# Substitutions in a nanobody designed against antitoxin YwqK

Target, antitoxin YwqK from Corallococcus: MRLKTYDDLTWEAEQVFLHDVPFTGSIYVESSSGVPIEETFYVDGLRQGPERTWHESGLLAEEVFYWRNRWHGTSRAWLADGTMIEDCVYLHGVCVVERRWSHSGQLKKDWRSSPDDPAFDLIARIREADGDGPPIDW

Starting nanobody (VHH), numbered sequentially along the chain: EVQLVESGGGLVQPGRSLTLSCAASGFISFAGVMGWYRQAPGKQRELVAAIMSVITNYADSVKGRFTISRDNAKNSIYLQMNSLRPEDTALYYCAREKNPGDLGNLVWGQGTQVTVSS

All structures and binding effects described here are computational predictions, not measurements.

## 1. M52R

M52R, in CDR2, scores far below the starting design. Binder Met52 lies against target Trp11 and Arg47, whereas the variant has no reliably modelled pose. A positive charge beside Arg47 is a plausible cause.

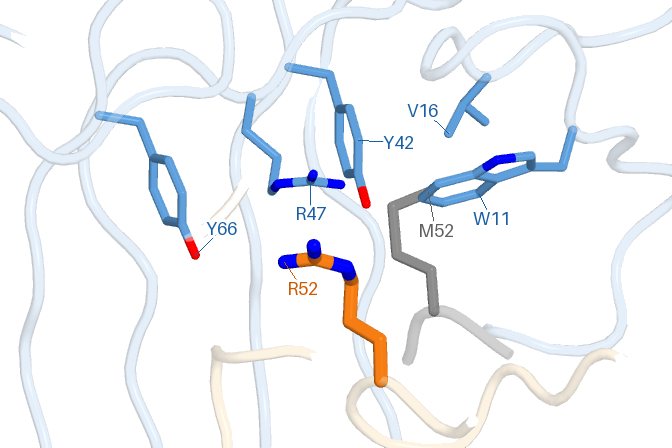
M52R near target Trp11, Tyr42 and Arg47, with the old side chain gray, the new one orange and target residues blue. In every panel, a dashed line is a polar contact in that particular model; only those that persist from model to model count as bonds in the text.

## 2. S53T

S53T, in CDR2, brings a large predicted loss. Binder Ser53 hydrogen-bonds to target Glu38. Threonine keeps the hydroxyl, yet the variant's placement is uncertain, suggesting that the added methyl group fits poorly.

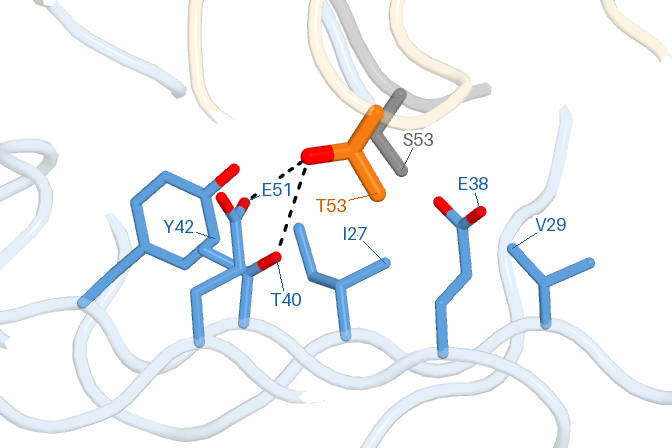
S53T with target Ile27, Glu38 and Tyr42.

## 3. M52G

The predicted effect of M52G is strongly negative. Glycine removes the side chain that meets target Trp11 and Arg47, and no dependable complex emerges. Lost packing and a more flexible loop may both contribute.

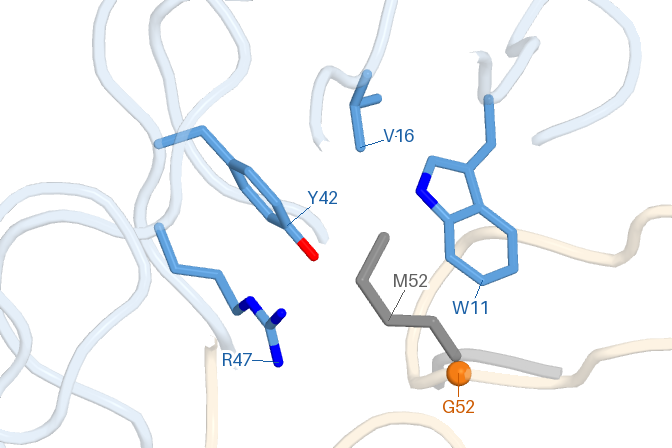
M52G, overlaid on the earlier pose, with target Trp11, Tyr42 and Arg47.

## 4. S53K

S53K underperforms badly in silico. Lysine could in principle replace serine's hydrogen bond to target Glu38 with a salt bridge, but the nanobody finds no convincing orientation. The site may be too confined for it.

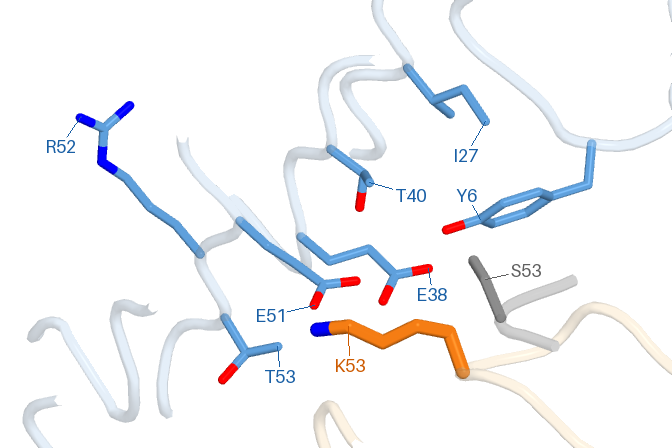
S53K among target Ile27, Glu38 and Glu51.

## 5. M52W

M52W is predicted to be highly damaging, so the starting sequence remains the working design. The binding mode becomes unclear, perhaps because a rigid indole cannot follow methionine's path along target Trp11 and Arg47.

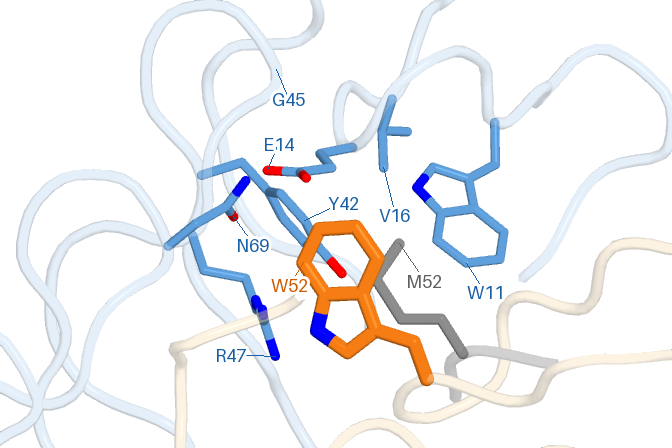
M52W beside target Trp11, Tyr42 and Arg47.

## 6. I55L

I55L, in CDR2, yields a predicted gain and enters the working design. Leucine keeps isoleucine's hydrophobic contacts with target Leu9, Trp11 and Val16 but drops Ile27, while binder Phe30 leaves target Thr53. These contacts alone do not explain the gain.

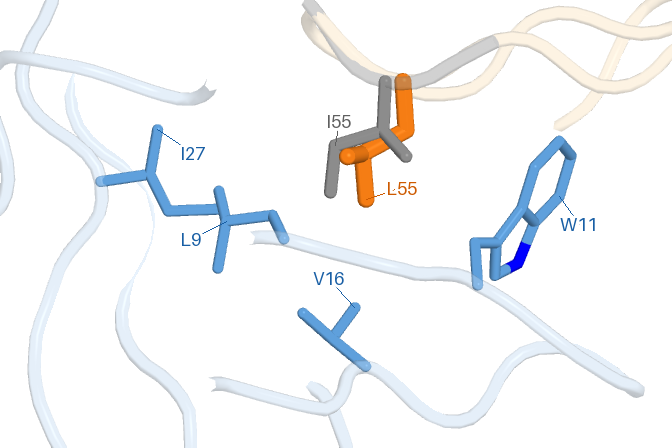
I55L with target Leu9, Trp11, Val16 and Ile27.

## 7. N57I

N57I, in CDR2, scores far below the working design. Binder Asn57 rests against target Trp11, and in the starting design also hydrogen-bonds to its backbone. With isoleucine the complex cannot be modelled with confidence, suggesting that a polar amide suits this spot better than a branched hydrocarbon.

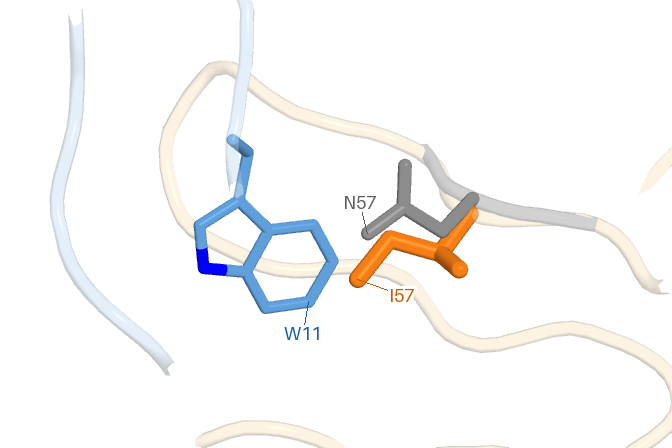
N57I, superposed on the earlier pose, beside target Trp11.

## 8. S53T

Alongside Leu55, S53T produces a large predicted loss. Binder Ser53 here only grazes target Ile27 and Tyr42, yet threonine again leaves the pose unresolved. Such light contacts offer little explanation, although branching could disturb the shape of CDR2.

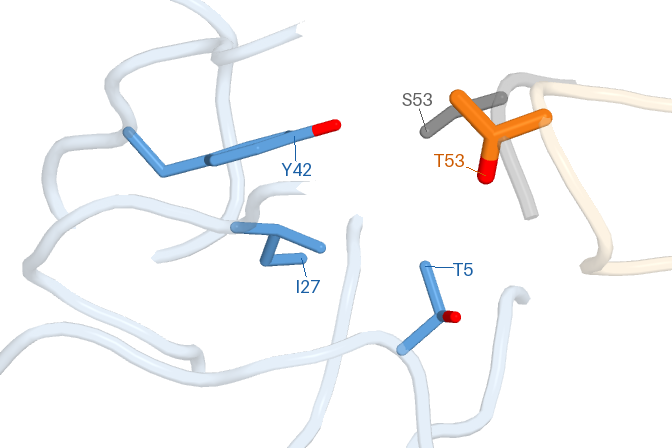
S53T near target Thr5, Ile27 and Tyr42.

## 9. E97D

E97D, in CDR3, outperforms the working design in silico and is carried forward. Binder Glu97, originally salt-bridged to target Arg47, sits near the negatively charged target Glu14 in the Leu55 design. The shorter aspartate makes no persistent target contact, which may relieve repulsion.

The nanobody also repositions. Its Ile28 gains contacts with target Ala61, Glu62 and Ile85, its Ser29 and Pro100 leave target Trp71, and its Gly101 loses a backbone hydrogen bond to target Asn69. Some of the benefit may therefore arise away from the substitution.

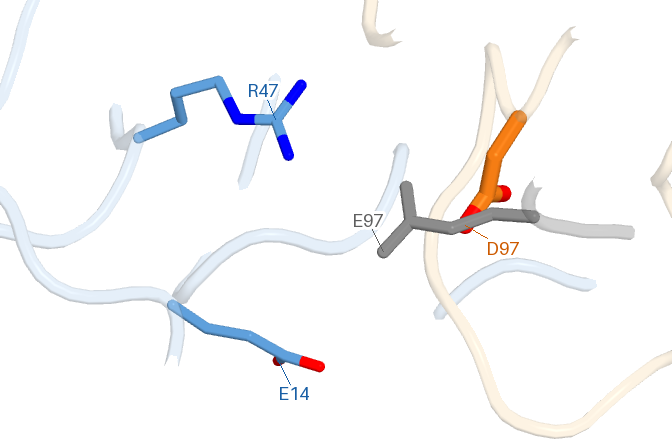
E97D with target Glu14 and Arg47.

## 10. N99Q

The predicted effect of N99Q, in CDR3, is negative. Binder Asn99 fits against target Trp71 and Gly93 and hydrogen-bonds to the backbone of both, whereas glutamine merely brushes Gly93. The extra methylene probably misplaces the amide. Binder Ile28 also loses target Ala61 and Glu62, and binder Lys98 loses its salt bridge to that glutamate.

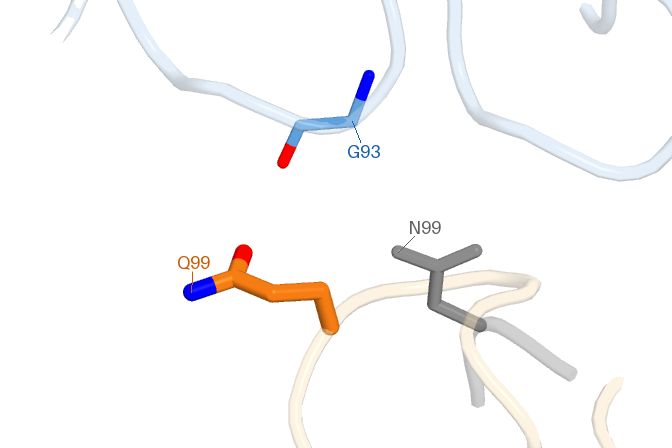
N99Q near target Gly93, with the old binder overlaid on the new pose.

## 11. M52R

With Leu55 and Asp97 present, M52R scores far below the working design. Binder Met52 now contacts target Trp11, Tyr42 and Arg47. Arginine keeps Trp11 and Arg47 and hydrogen-bonds to Tyr42, but repulsion from Arg47 likely outweighs the new bond. In CDR1, Ile28 loses target Ala61 and Ile85, and Ser29 loses its hydrogen bond to target Thr53.

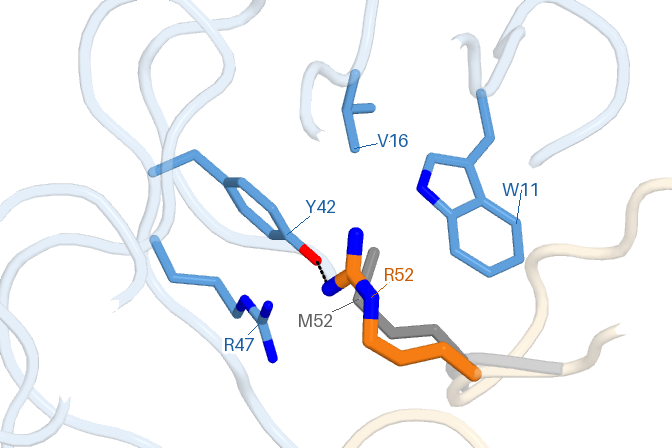
M52R among target Trp11, Val16, Tyr42 and Arg47.

## 12. M52V

M52V is predicted to be severely damaging. Of methionine's target partners, valine retains Trp11 but appears too short to reach Tyr42 and Arg47. The nanobody shifts, bringing its Pro100 onto target Trp71 and taking its Ile28 off target Ala61, Glu62 and Ile85.

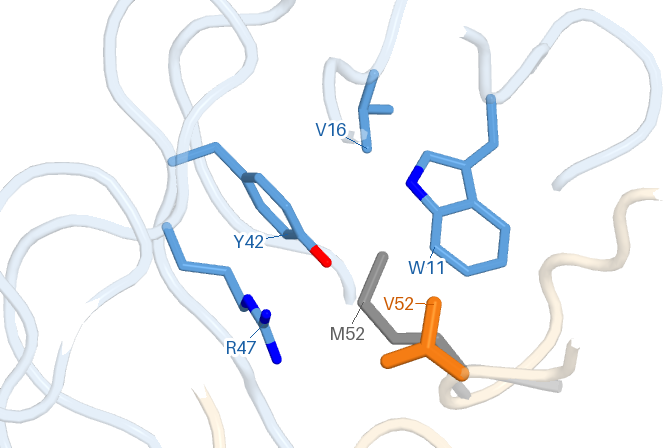
M52V with target Trp11, Val16, Tyr42 and Arg47.

## 13. A31H

A31H, in CDR1, underperforms by a wide margin in silico. Binder Ala31 only skims target Glu51, Thr53 and Glu62. Histidine hydrogen-bonds to both glutamates and reaches target Val64 and Trp71, but the pose changes. Although binder Phe30 and Pro100 gain contacts, binder Ile28 leaves target Ala61 and Ile85, and binder Ser29 loses its bond to target Thr53. Accommodating the ring seems to cost more than its contacts return.

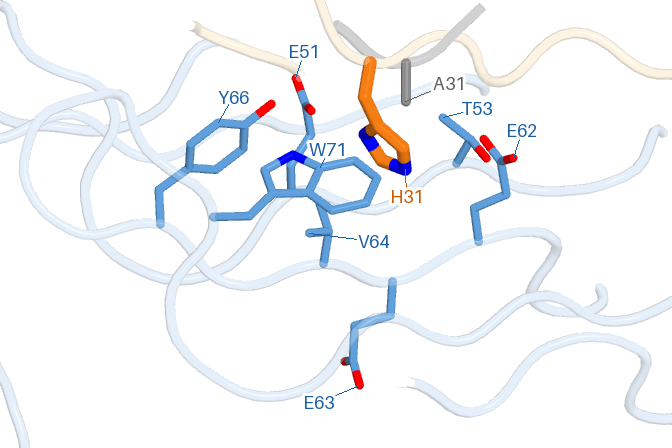
A31H among target Glu51, Thr53, Glu62, Val64 and Trp71.

## 14. M52I

For M52I, the predicted loss is large. Isoleucine holds target Trp11 and Arg47 but misses Tyr42. The nanobody moves, separating its Ile28 from target Ala61 and its Ser29 from target Thr53. Similar size and hydrophobicity apparently cannot replace methionine's unbranched reach.

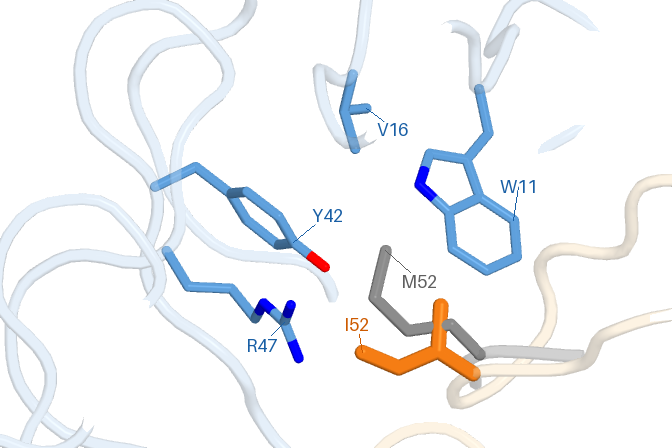
M52I beside target Trp11, Val16, Tyr42 and Arg47.

## 15. I28N

I28N, in CDR1, is predicted to be tolerated, scoring about level with the working design, which keeps Ile28. Isoleucine lies against target Ala61, Glu62 and Ile85. Asparagine retains Glu62 and hydrogen-bonds to the backbone of target Ala61 and Trp78, possibly offsetting the lost packing. Elsewhere, binder Ser29 gains contact with target Glu62, and binder Gly32 loses a backbone hydrogen bond to target Glu51.

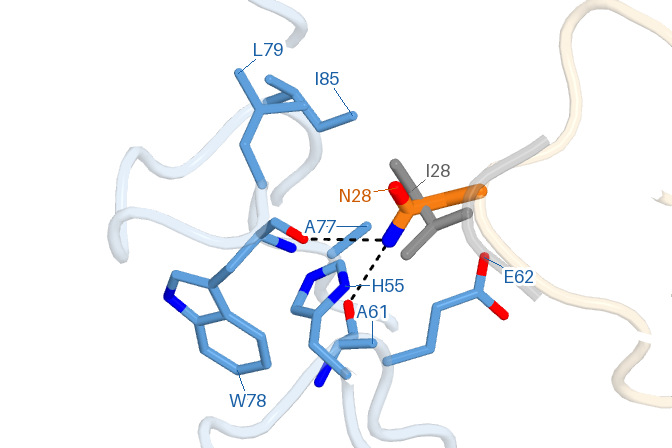
I28N with target Ala61, Glu62, Trp78 and Ile85.

## 16. L55F

L55F scores below the working design. Phenylalanine keeps target Leu9, Trp11 and Val16 and adds Thr10 and Ile27, but its bulk appears to displace the nanobody. Binder Phe27, Phe30 and Pro100 gain contacts, while binder Ile28 parts from target Ala61, Glu62 and Ile85.

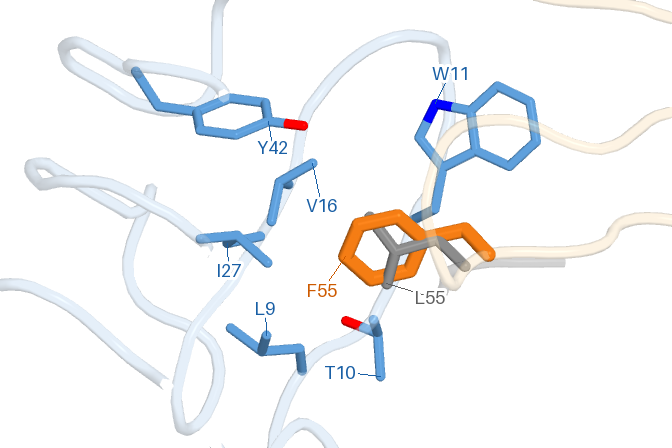
L55F among target Leu9, Thr10, Trp11, Val16 and Ile27.

## 17. A31I

A31I is predicted to be advantageous and joins the working design. Where alanine hardly reaches the surface, isoleucine settles against target Glu51, Thr53, Glu62 and Val64, at the cost of the backbone bond from binder Gly32 to target Glu51. Glutamates have nonpolar stems, and isoleucine probably fills the space beside them without dislodging its CDR1 neighbours as histidine does.

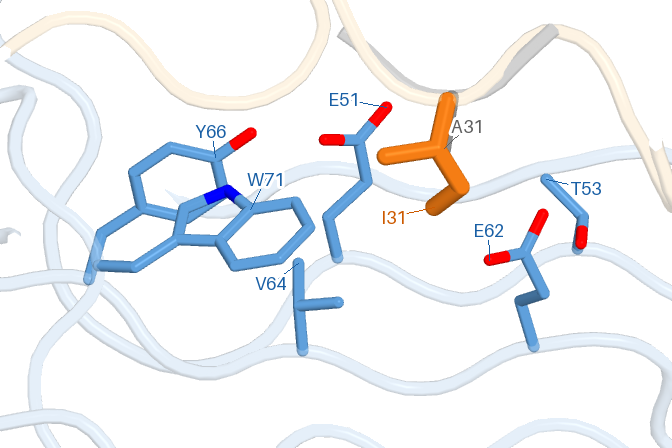
A31I with target Glu51, Thr53, Glu62 and Val64.

## Final design

The best design combines A31I, I55L and E97D, scores far above the start in silico, and has a confidently predicted interface.

Final sequence: EVQLVESGGGLVQPGRSLTLSCAASGFISFIGVMGWYRQAPGKQRELVAAIMSVLTNYADSVKGRFTISRDNAKNSIYLQMNSLRPEDTALYYCARDKNPGDLGNLVWGQGTQVTVSS

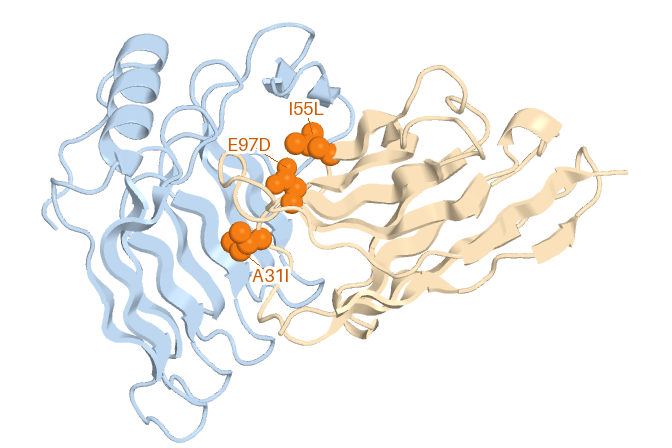
The final complex, with the target pale blue, the binder pale orange and the A31I, I55L and E97D side chains as orange spheres.

## What the predictions favor against YwqK

Target Trp11 anchors the modelled interface, contacting binder Val33, Ala50, Met52, Leu55 and Asn57. In CDR2, the predictions favor flexible, uncharged methionine at 52, reaching target Tyr42 and Arg47, and leucine at 55 over isoleucine or phenylalanine. Small polar residues suit 53 and 57, where serine bonds to target Glu38 and asparagine to the Trp11 backbone. Binder framework Arg70 also pairs with Glu38.

A second patch surrounds target Thr53 and Glu62, both hydrogen-bonded by binder Ser29. Here aliphatic isoleucine is favored at binder position 31, while 28 accepts isoleucine or asparagine. In CDR3, Lys98 forms a salt bridge with target Glu62, and the shorter side chains are preferred at 97 and 99: aspartate stays clear of target Glu14, and asparagine meets target Trp71 and the Gly93 backbone.

The predictions argue against like charges near target Arg47 or Glu14, against shortening, branching or enlarging binder Met52, and against enlarging binder Ser53 or making Asn57 hydrophobic. They also disfavor rings at binder positions 31 and 55 that add local contacts while shifting the rest of the interface.